Engineer: The surface this nanobody covers is a mostly helical face of fungal tubulin-specific chaperone A, together with the end of its chain.

The target is: MPLSQLKIKTNVVKRIHKEHISYQKEAEQQQKRIDKLIADGADEADVRKQKEVLEETFQMIPDVKKRLAKAYQDLEAQVENGDNSDANELQEAQTTLSEISADV

The starting binder is: DVQLVESGGGLVQPGGSLRLSCAASGFTSDIKSMSWFRQAPGKEREFIGAIVLIVNFPYYADSEKGRFTISRDNSKNTLYLQMNSLRPEDTAVYYCAASSSFFAAKPSEFAYWGQGTLVTVSS

The two are predicted to dock like this:
């Protein structure tokens, strides 16, 4: 059976949100690594190299947040204006919107 | 104690420039970003932009059109907002804020706020 538009859009929001969380966690881990290098007295060049890696991660986050906001809006529109006959899918979509709203 | 103190607000003519400062103290390693918001009379607080502290990486609201630049002086722990080509609609109270999240942009994501500095753009 093909997936409904409601289910497709719910899954897109969930996937992009998971990607956003992964970048945030990676950035946190990278910062902890840099903090440890500094505390251990590592060479400034090594610290700078690690900061460059972290900056590459940060360059991805604005795009992911923009994609999440768009996907969130598309799901909202589907919930409000779509022909959504499956009660379980509708509840999942509404739960997803509620859980992710703080990150949009 | 985390403290944020804005300064540099005042009266400026349309087309003019102004640089705001936010002196920060008492930061723990949990603080990841600092930001500028503004609130015009009768409006909600509007995100302008922020900087990620560990690498001084600035990011801006999608609506920002390049007239404002955020920078930071690490040696003084001071955040700056350079505002150019000012217009009357830029009149607002400008707030400095700090968050424990990377790439925070909503007011609810910021735990620490300054008291604000008034910018008035008028003839």
């Amino acid at each position: 059976m093909p997936l409904s538009q409601l289910k497709i859009k719910t899954n897109v929001v969930k996937r992009i949100h998971k990607e956003h969380i992964s970048y945030q966690k990676e950035a946190e881990q990278q910062q902890k690594r840099i903090d440890k290098l500094i505390a251990d007295g590592a060479d400034e060049a090594d610290v700078r190299k690690q900061k460059e890696v972290l900056e590459e991660t940060f360059q991805m986050i604005p795009d992911v947040k923009k994609r999440l906001a768009k996907a969130y809006q598309d799901l909202e529109a589907q919930v409000e204006n779509g022909d959504n006959s499956d009660a379980n899918e509708l509840q999942e979509a509404q739960t997803t919107l509620s859980e992710i709203s703080a990150d949009v | 104690d985390v403290q944020l103190v804005e300064s540099g607000g005042g009266l400026v003519q349309p087309g003019g420039s102004l640089r705001l400062s936010c002196a920060a103290s008492g930061f723990t390693s949990d603080i990841k970003s600092m930001s500028w918001f503004r609130q015009a009379p009768g409006k909600e607080r509007e995100f302008i932009g922020a900087i990620v502290l560990i690498v001084n990486f600035p990011y801006y609201a999608d609506s920002e059109k390049g007239r404002f630049t955020i920078s930071r002086d690490n040696s003084k722990n001071t955040l700056y907002l350079q505002m150019n080509s000012l217009r009357p609609e830029d009149t607002a109270v400008y707030y400095c804020a700090a968050s424990s999240s990377f790439f925070a942009a909503k007011p609810s994501e910021f735990a620490y706020w300054g008291q604000g500095t008034l910018v008035t753009v008028s003839s």

How do they meet?

Analyst: Every structure and binding outcome here is computed, and none is measured. Numbering runs sequentially along each chain, with no antibody scheme. The binder's Val52, Ile54, Val55 and Phe57 in CDR2, and Phe102 and Phe103 in CDR3, gather around target Phe58. Lys32 in CDR1 rests against target Gln31, and Lys106 in CDR3 reaches the target's C-terminus.

Engineer: Take that as the baseline, replaced whenever a mutant improves on it. After changing the binder's lysine 32 to glycine and lysine 106 to serine, is binding predicted to be more or less avid?

Analyst: Far less avid, it seems. Lys32 touches target Gln31 and Lys106 hydrogen-bonds to the backbone of target Ser101 and Val104, whereas the mutant has no reliable placement. Neither substitution can be blamed alone.

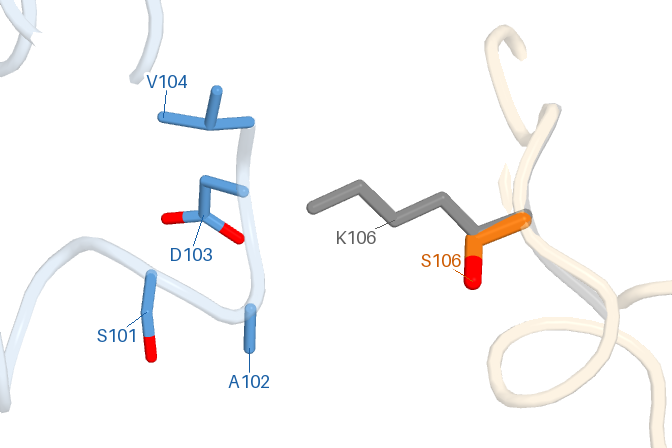
Lysine 106 to serine, overlaid on the baseline pose near target Ser101 to Val104, with the old side chain gray, the new one orange and target residues blue. Dashes in these pictures mark polar contacts in a single prediction; a bond that most other predictions lack is treated as absent in the text.

Engineer: Is the valine 55 to lysine mutant predicted to bind more strongly?

Analyst: No, it appears comparable, so valine stays. Lysine keeps target Phe58 and trades contact with Lys51 for a salt bridge to Glu55. Contacts elsewhere come and go, and the gains and losses may cancel.

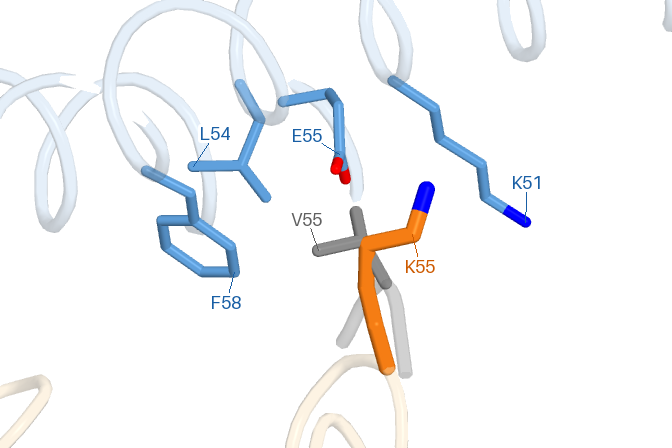
Valine 55 to lysine, beside target Lys51, Leu54, Glu55 and Phe58.

Engineer: Does valine 55 to tryptophan do anything to binding at all?

Analyst: Yes, it greatly weakens predicted binding. Valine fits against target Lys51 and Phe58, but the mutant finds no convincing pose. Since flexible lysine is tolerated, rigid bulk is the likely problem.

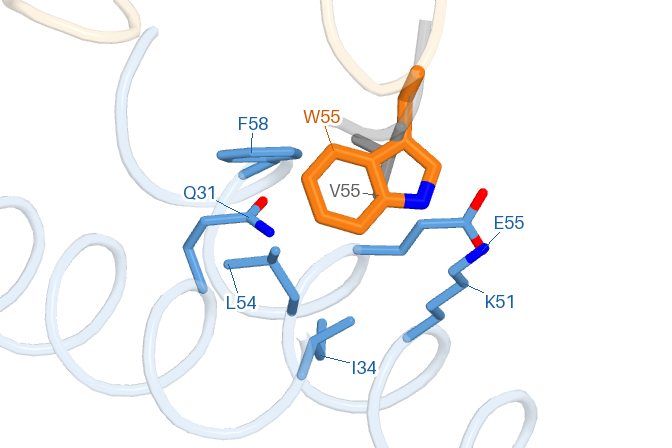
Valine 55 to tryptophan, among target residues including Lys51, Glu55 and Phe58.

Engineer: Does phenylalanine 103 to asparagine sacrifice binding strength?

Analyst: Yes, predicted strength drops. Phenylalanine lies against target Phe58, Ile61 and Pro62, and its backbone hydrogen-bonds to Lys65. Asparagine only grazes target His20, Gln24 and Lys65, presumably being too small and polar for that hydrophobic patch.

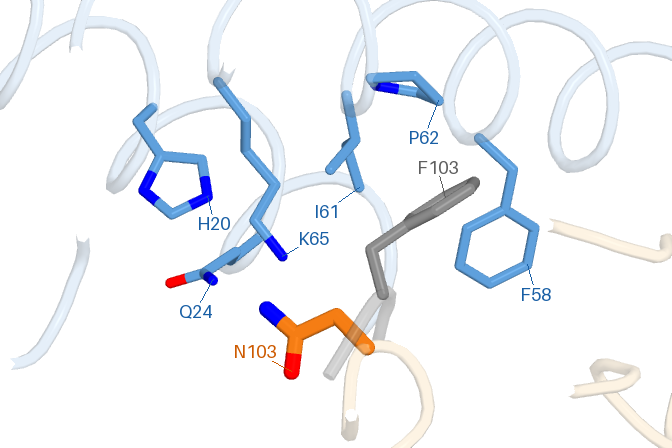
Phenylalanine 103 to asparagine, with target His20, Gln24, Phe58, Ile61, Pro62 and Lys65.

Engineer: After valine 52 to tryptophan, does the binder hold on more or less avidly?

Analyst: Less avidly, the prediction suggests. Either residue touches target Phe58, and binder Val55 even gains target Leu54, so the contacts don't explain the loss.

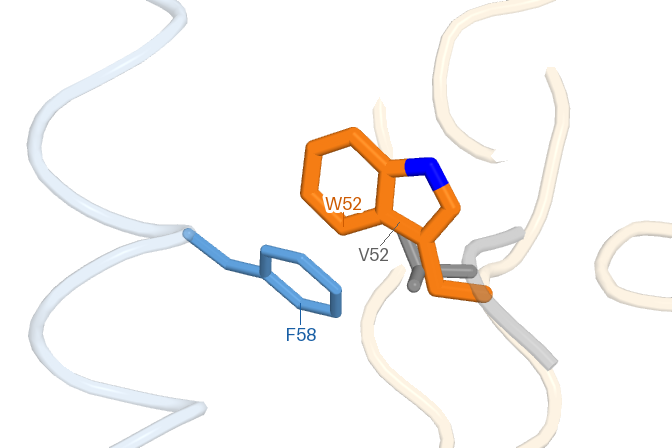
Valine 52 to tryptophan, next to target Phe58.

Engineer: Is the mutant with serine 101 to threonine and phenylalanine 102 to tyrosine predicted to bind more strongly?

Analyst: Yes, it appears to, and both substitutions enter the baseline. Tyr102 keeps contact with target Ala27, Glu28 and Phe58, adding hydrogen bonds to Gln31, to the Ala27 backbone and, through its own backbone, to Gln24. Thr101 just brushes target Gln24, where serine has no steady partner. Binder Glu109 also gains a salt bridge to target Lys65, and binder Ser108 a hydrogen bond to the backbone of target Ala102. This comparison cannot divide the credit.

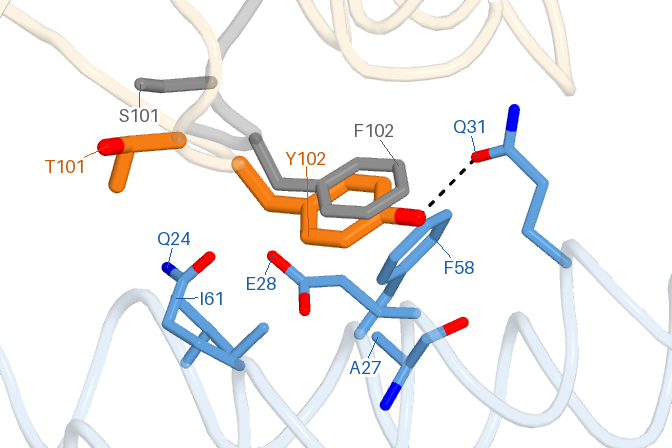
Serine 101 to threonine and phenylalanine 102 to tyrosine, near target Gln24, Ala27, Glu28, Gln31 and Phe58.

Engineer: Does phenylalanine 103 to leucine affect binding at all?

Analyst: Yes, modelled binding weakens sharply. Leucine touches target Gln24, Phe58 and Ile61, but loses Pro62 and the hydrogen bond to Lys65. The whole pose shifts, with binder Ile54 leaving target Leu54 and Phe58. Hydrophobicity alone is apparently insufficient here.

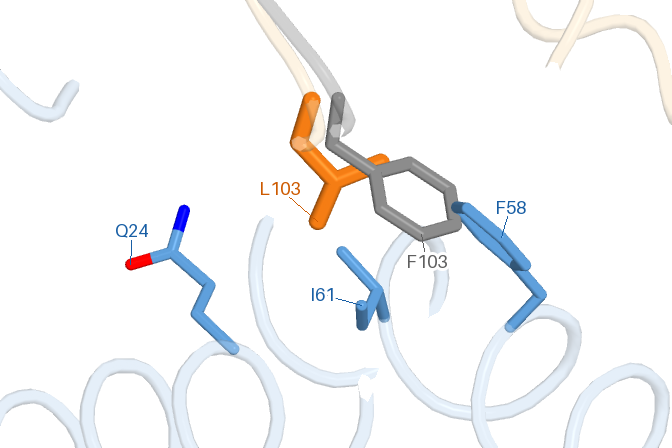
Phenylalanine 103 to leucine, with the old binder overlaid on the new pose beside target Gln24, Phe58 and Ile61.

Engineer: Does lysine 32 to glutamine cost binding strength?

Analyst: Yes, a great deal by prediction, and the mutant cannot be placed with confidence. Lys32 only skims target Glu28 and Gln31, which hardly explains so large an effect. Its positive charge may matter near the acidic Glu28.

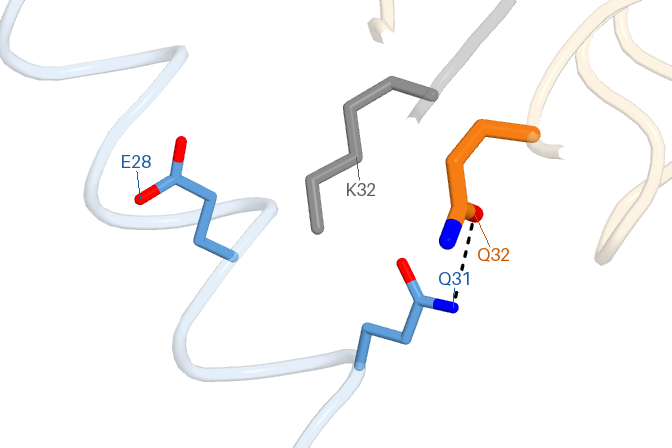
Lysine 32 to glutamine, facing target Glu28 and Gln31.

Engineer: After phenylalanine 103 to valine, is binding more or less avid?

Analyst: Less avid, as modelled. Valine retains target Phe58, Ile61 and Pro62 and the backbone bond to Lys65, though binder Tyr102 loses its hydrogen bond to target Ala27. The smaller side chain probably covers the same patch less fully.

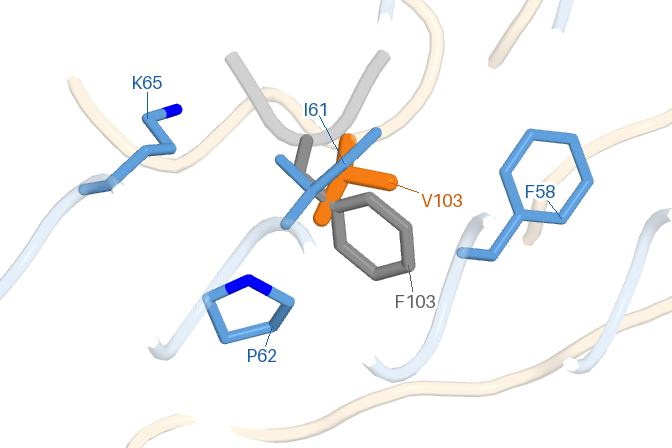
Phenylalanine 103 to valine, against target Phe58, Ile61, Pro62 and Lys65.

Engineer: Is the lysine 106 to isoleucine mutant expected to bind more strongly?

Analyst: Yes, it appears stronger and becomes the baseline. Lysine at this stage simply rests on target Val104, while isoleucine contacts both Asp103 and Val104. A compact nonpolar side chain may sit better against the target's tail.

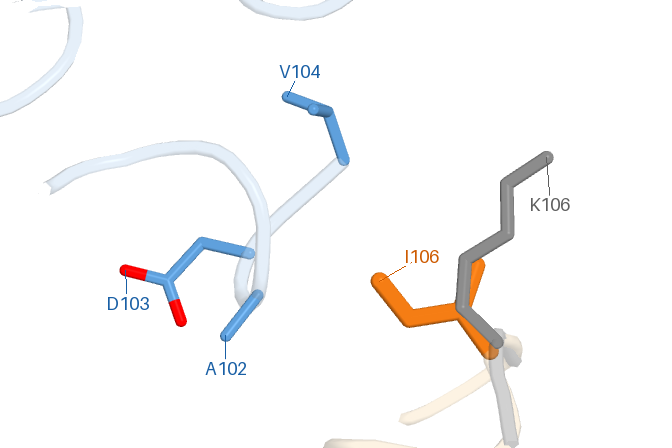
Lysine 106 to isoleucine, alongside target Ala102, Asp103 and Val104.

Engineer: Does changing tyrosine 102 to phenylalanine, its original residue, do anything?

Analyst: Yes, it weakens computed binding. The ring keeps its neighbours and the backbone still bonds to target Gln24, but the hydrogen bond to Gln31 disappears. With binder Thr101 unchanged, this isolates the tyrosine and suggests its hydroxyl contributes.

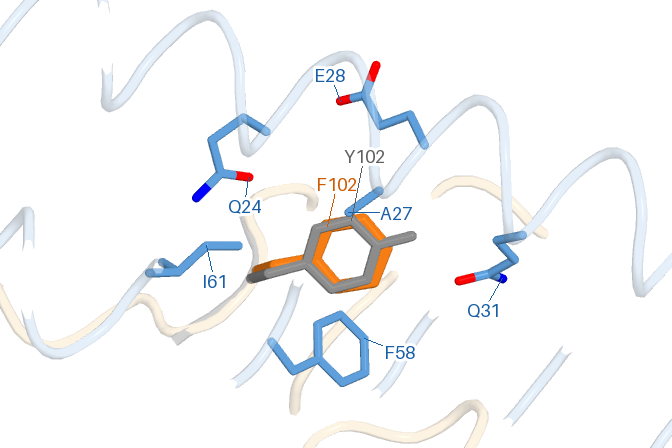
Tyrosine 102 to phenylalanine, among target Gln24, Ala27, Glu28, Gln31 and Phe58.

Engineer: Does tyrosine 102 to glycine sacrifice strength?

Analyst: Yes, the predicted loss is large, and no dependable pose emerges. Tyrosine spans from target Gln24, Ala27, Glu28 and Gln31 across to Phe58. Glycine has no side chain, so it presumably leaves that space empty and may loosen the loop.

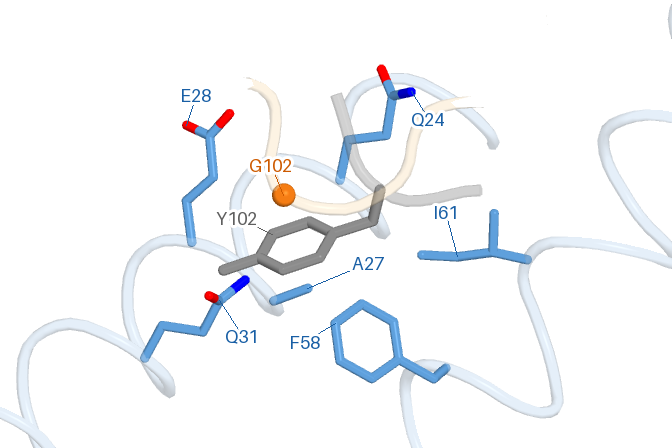
Tyrosine 102 to glycine, with target Gln24, Ala27, Glu28, Gln31 and Phe58.

Engineer: After phenylalanine 103 to glycine, does the nanobody bind more or less avidly?

Analyst: Less avidly, by prediction. The backbone hydrogen bond to target Lys65 survives, but the packing against Phe58, Ile61 and Pro62 goes, again pointing to the ring's value. Leucine's heavier penalty may reflect its shifted pose, since size alone doesn't order these results.

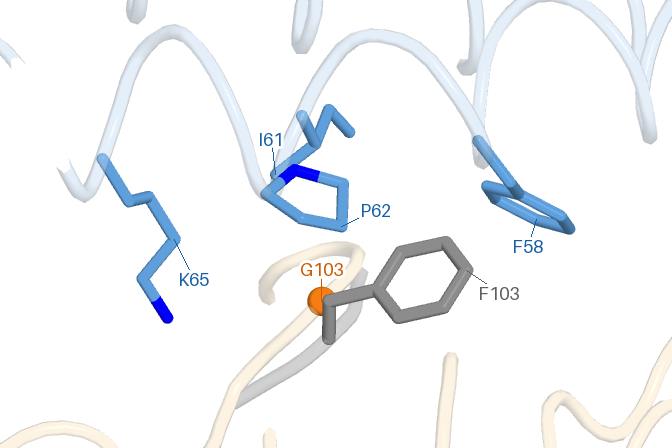
Phenylalanine 103 to glycine, near target Phe58, Ile61, Pro62 and Lys65.

Engineer: Is the tyrosine 102 to serine mutant predicted to bind more strongly?

Analyst: No, it appears to bind far more weakly, with no trustworthy placement. Serine offers a hydroxyl, but probably lacks both the reach to bond with target Gln31 and the surface to cover Ala27 and Phe58.

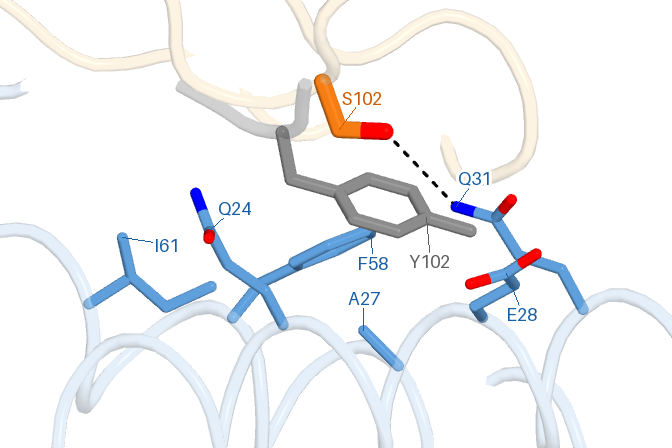
Tyrosine 102 to serine, beside target Gln24, Ala27, Glu28, Gln31 and Phe58.

Engineer: Do tyrosine 102 to glutamine and phenylalanine 103 to methionine together change binding at all?

Analyst: Yes, they weaken it severely in the model. Gln102 keeps target Gln31 and Phe58 but loses Gln24, Ala27 and Glu28. Met103 keeps target Phe58 and Ile61 but loses Pro62 and Lys65. Binder Ile106 also leaves the target's tail. Flexible chains seem poor replacements for the paired rings, though their separate effects are unknown.

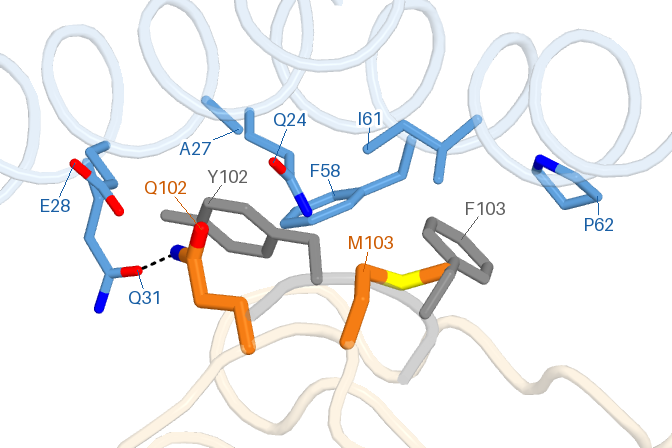
Tyrosine 102 to glutamine and phenylalanine 103 to methionine, with target residues including Gln24, Gln31, Phe58, Ile61 and Pro62.

Engineer: Does alanine 105 to aspartate sacrifice binding strength?

Analyst: No, predicted strength improves, and aspartate joins the baseline. Alanine scarcely reaches target Lys65, whereas aspartate forms a salt bridge with it. Other contacts are unchanged, so charge pairing is the likely reason.

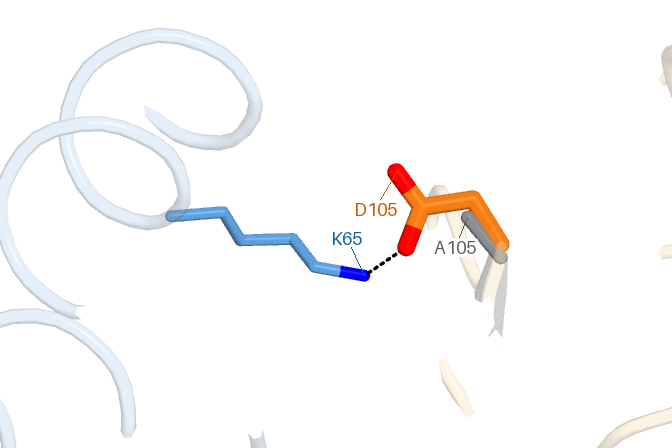
Alanine 105 to aspartate, next to target Lys65.

Engineer: After aspartate 105 to leucine, is binding more or less avid?

Analyst: Far less avid, as computed. Leucine touches target Lys65 but cannot pair with its charge. Binder Tyr102, Ile106 and Ser108 also lose contacts, suggesting that the disturbance spreads along CDR3.

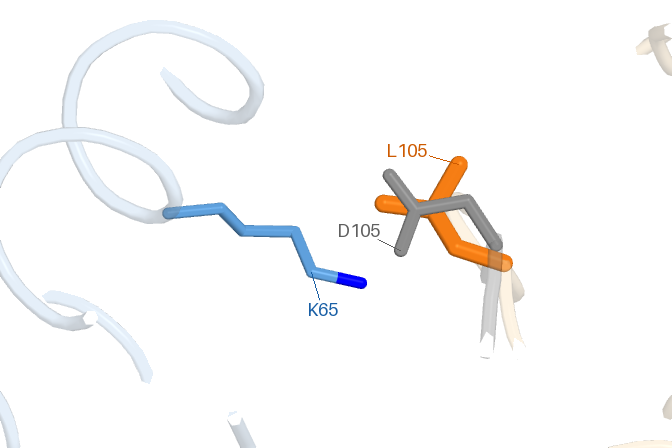
Aspartate 105 to leucine, facing target Lys65.

Engineer: Is the phenylalanine 57 to leucine mutant predicted to bind more strongly?

Analyst: Yes, it appears to, and leucine is kept. Phe57 has no lasting target contact in this baseline, and neither does Leu57 in the mutant, so the contacts leave the gain unexplained.

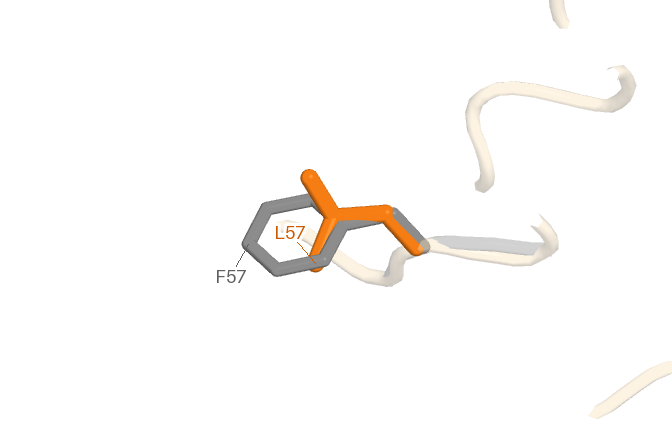
Phenylalanine 57 to leucine, with no target residue close enough to be drawn.

Engineer: Which design comes out best overall?

Analyst: That mutant, which differs from the start by Leu57, Thr101, Tyr102, Asp105 and Ile106. It is predicted to bind far better than the starting binder, with a confidently modelled interface.

Its sequence is: DVQLVESGGGLVQPGGSLRLSCAASGFTSDIKSMSWFRQAPGKEREFIGAIVLIVNLPYYADSEKGRFTISRDNSKNTLYLQMNSLRPEDTAVYYCAASSTYFADIPSEFAYWGQGTLVTVSS

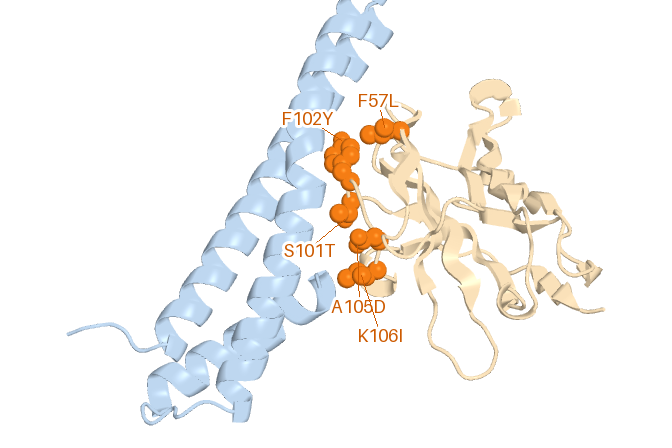
The whole final complex, with the target pale blue, the binder pale orange and side chains that differ from the start as orange spheres.

Engineer: So what does this target want from a binder?

Analyst: The predictions favor two aromatic residues in CDR3 against target Phe58. Binder position 102 prefers tyrosine, which both packs and hydrogen-bonds to target Gln31. Position 103 prefers phenylalanine, which also covers target Ile61 and Pro62. The binder's aliphatic Val52, Ile54 and Val55 complete that hydrophobic cluster.

Around it, they favor aspartate at binder position 105, joining Glu109 opposite target Lys65, and isoleucine at 106 against the target's tail. They also favor keeping Lys32 and using leucine at 57, for reasons the contacts leave unclear. They argue against tryptophan at 52 or 55, leucine at 105, and replacing either aromatic residue at 102 or 103 with a small, aliphatic or flexible side chain.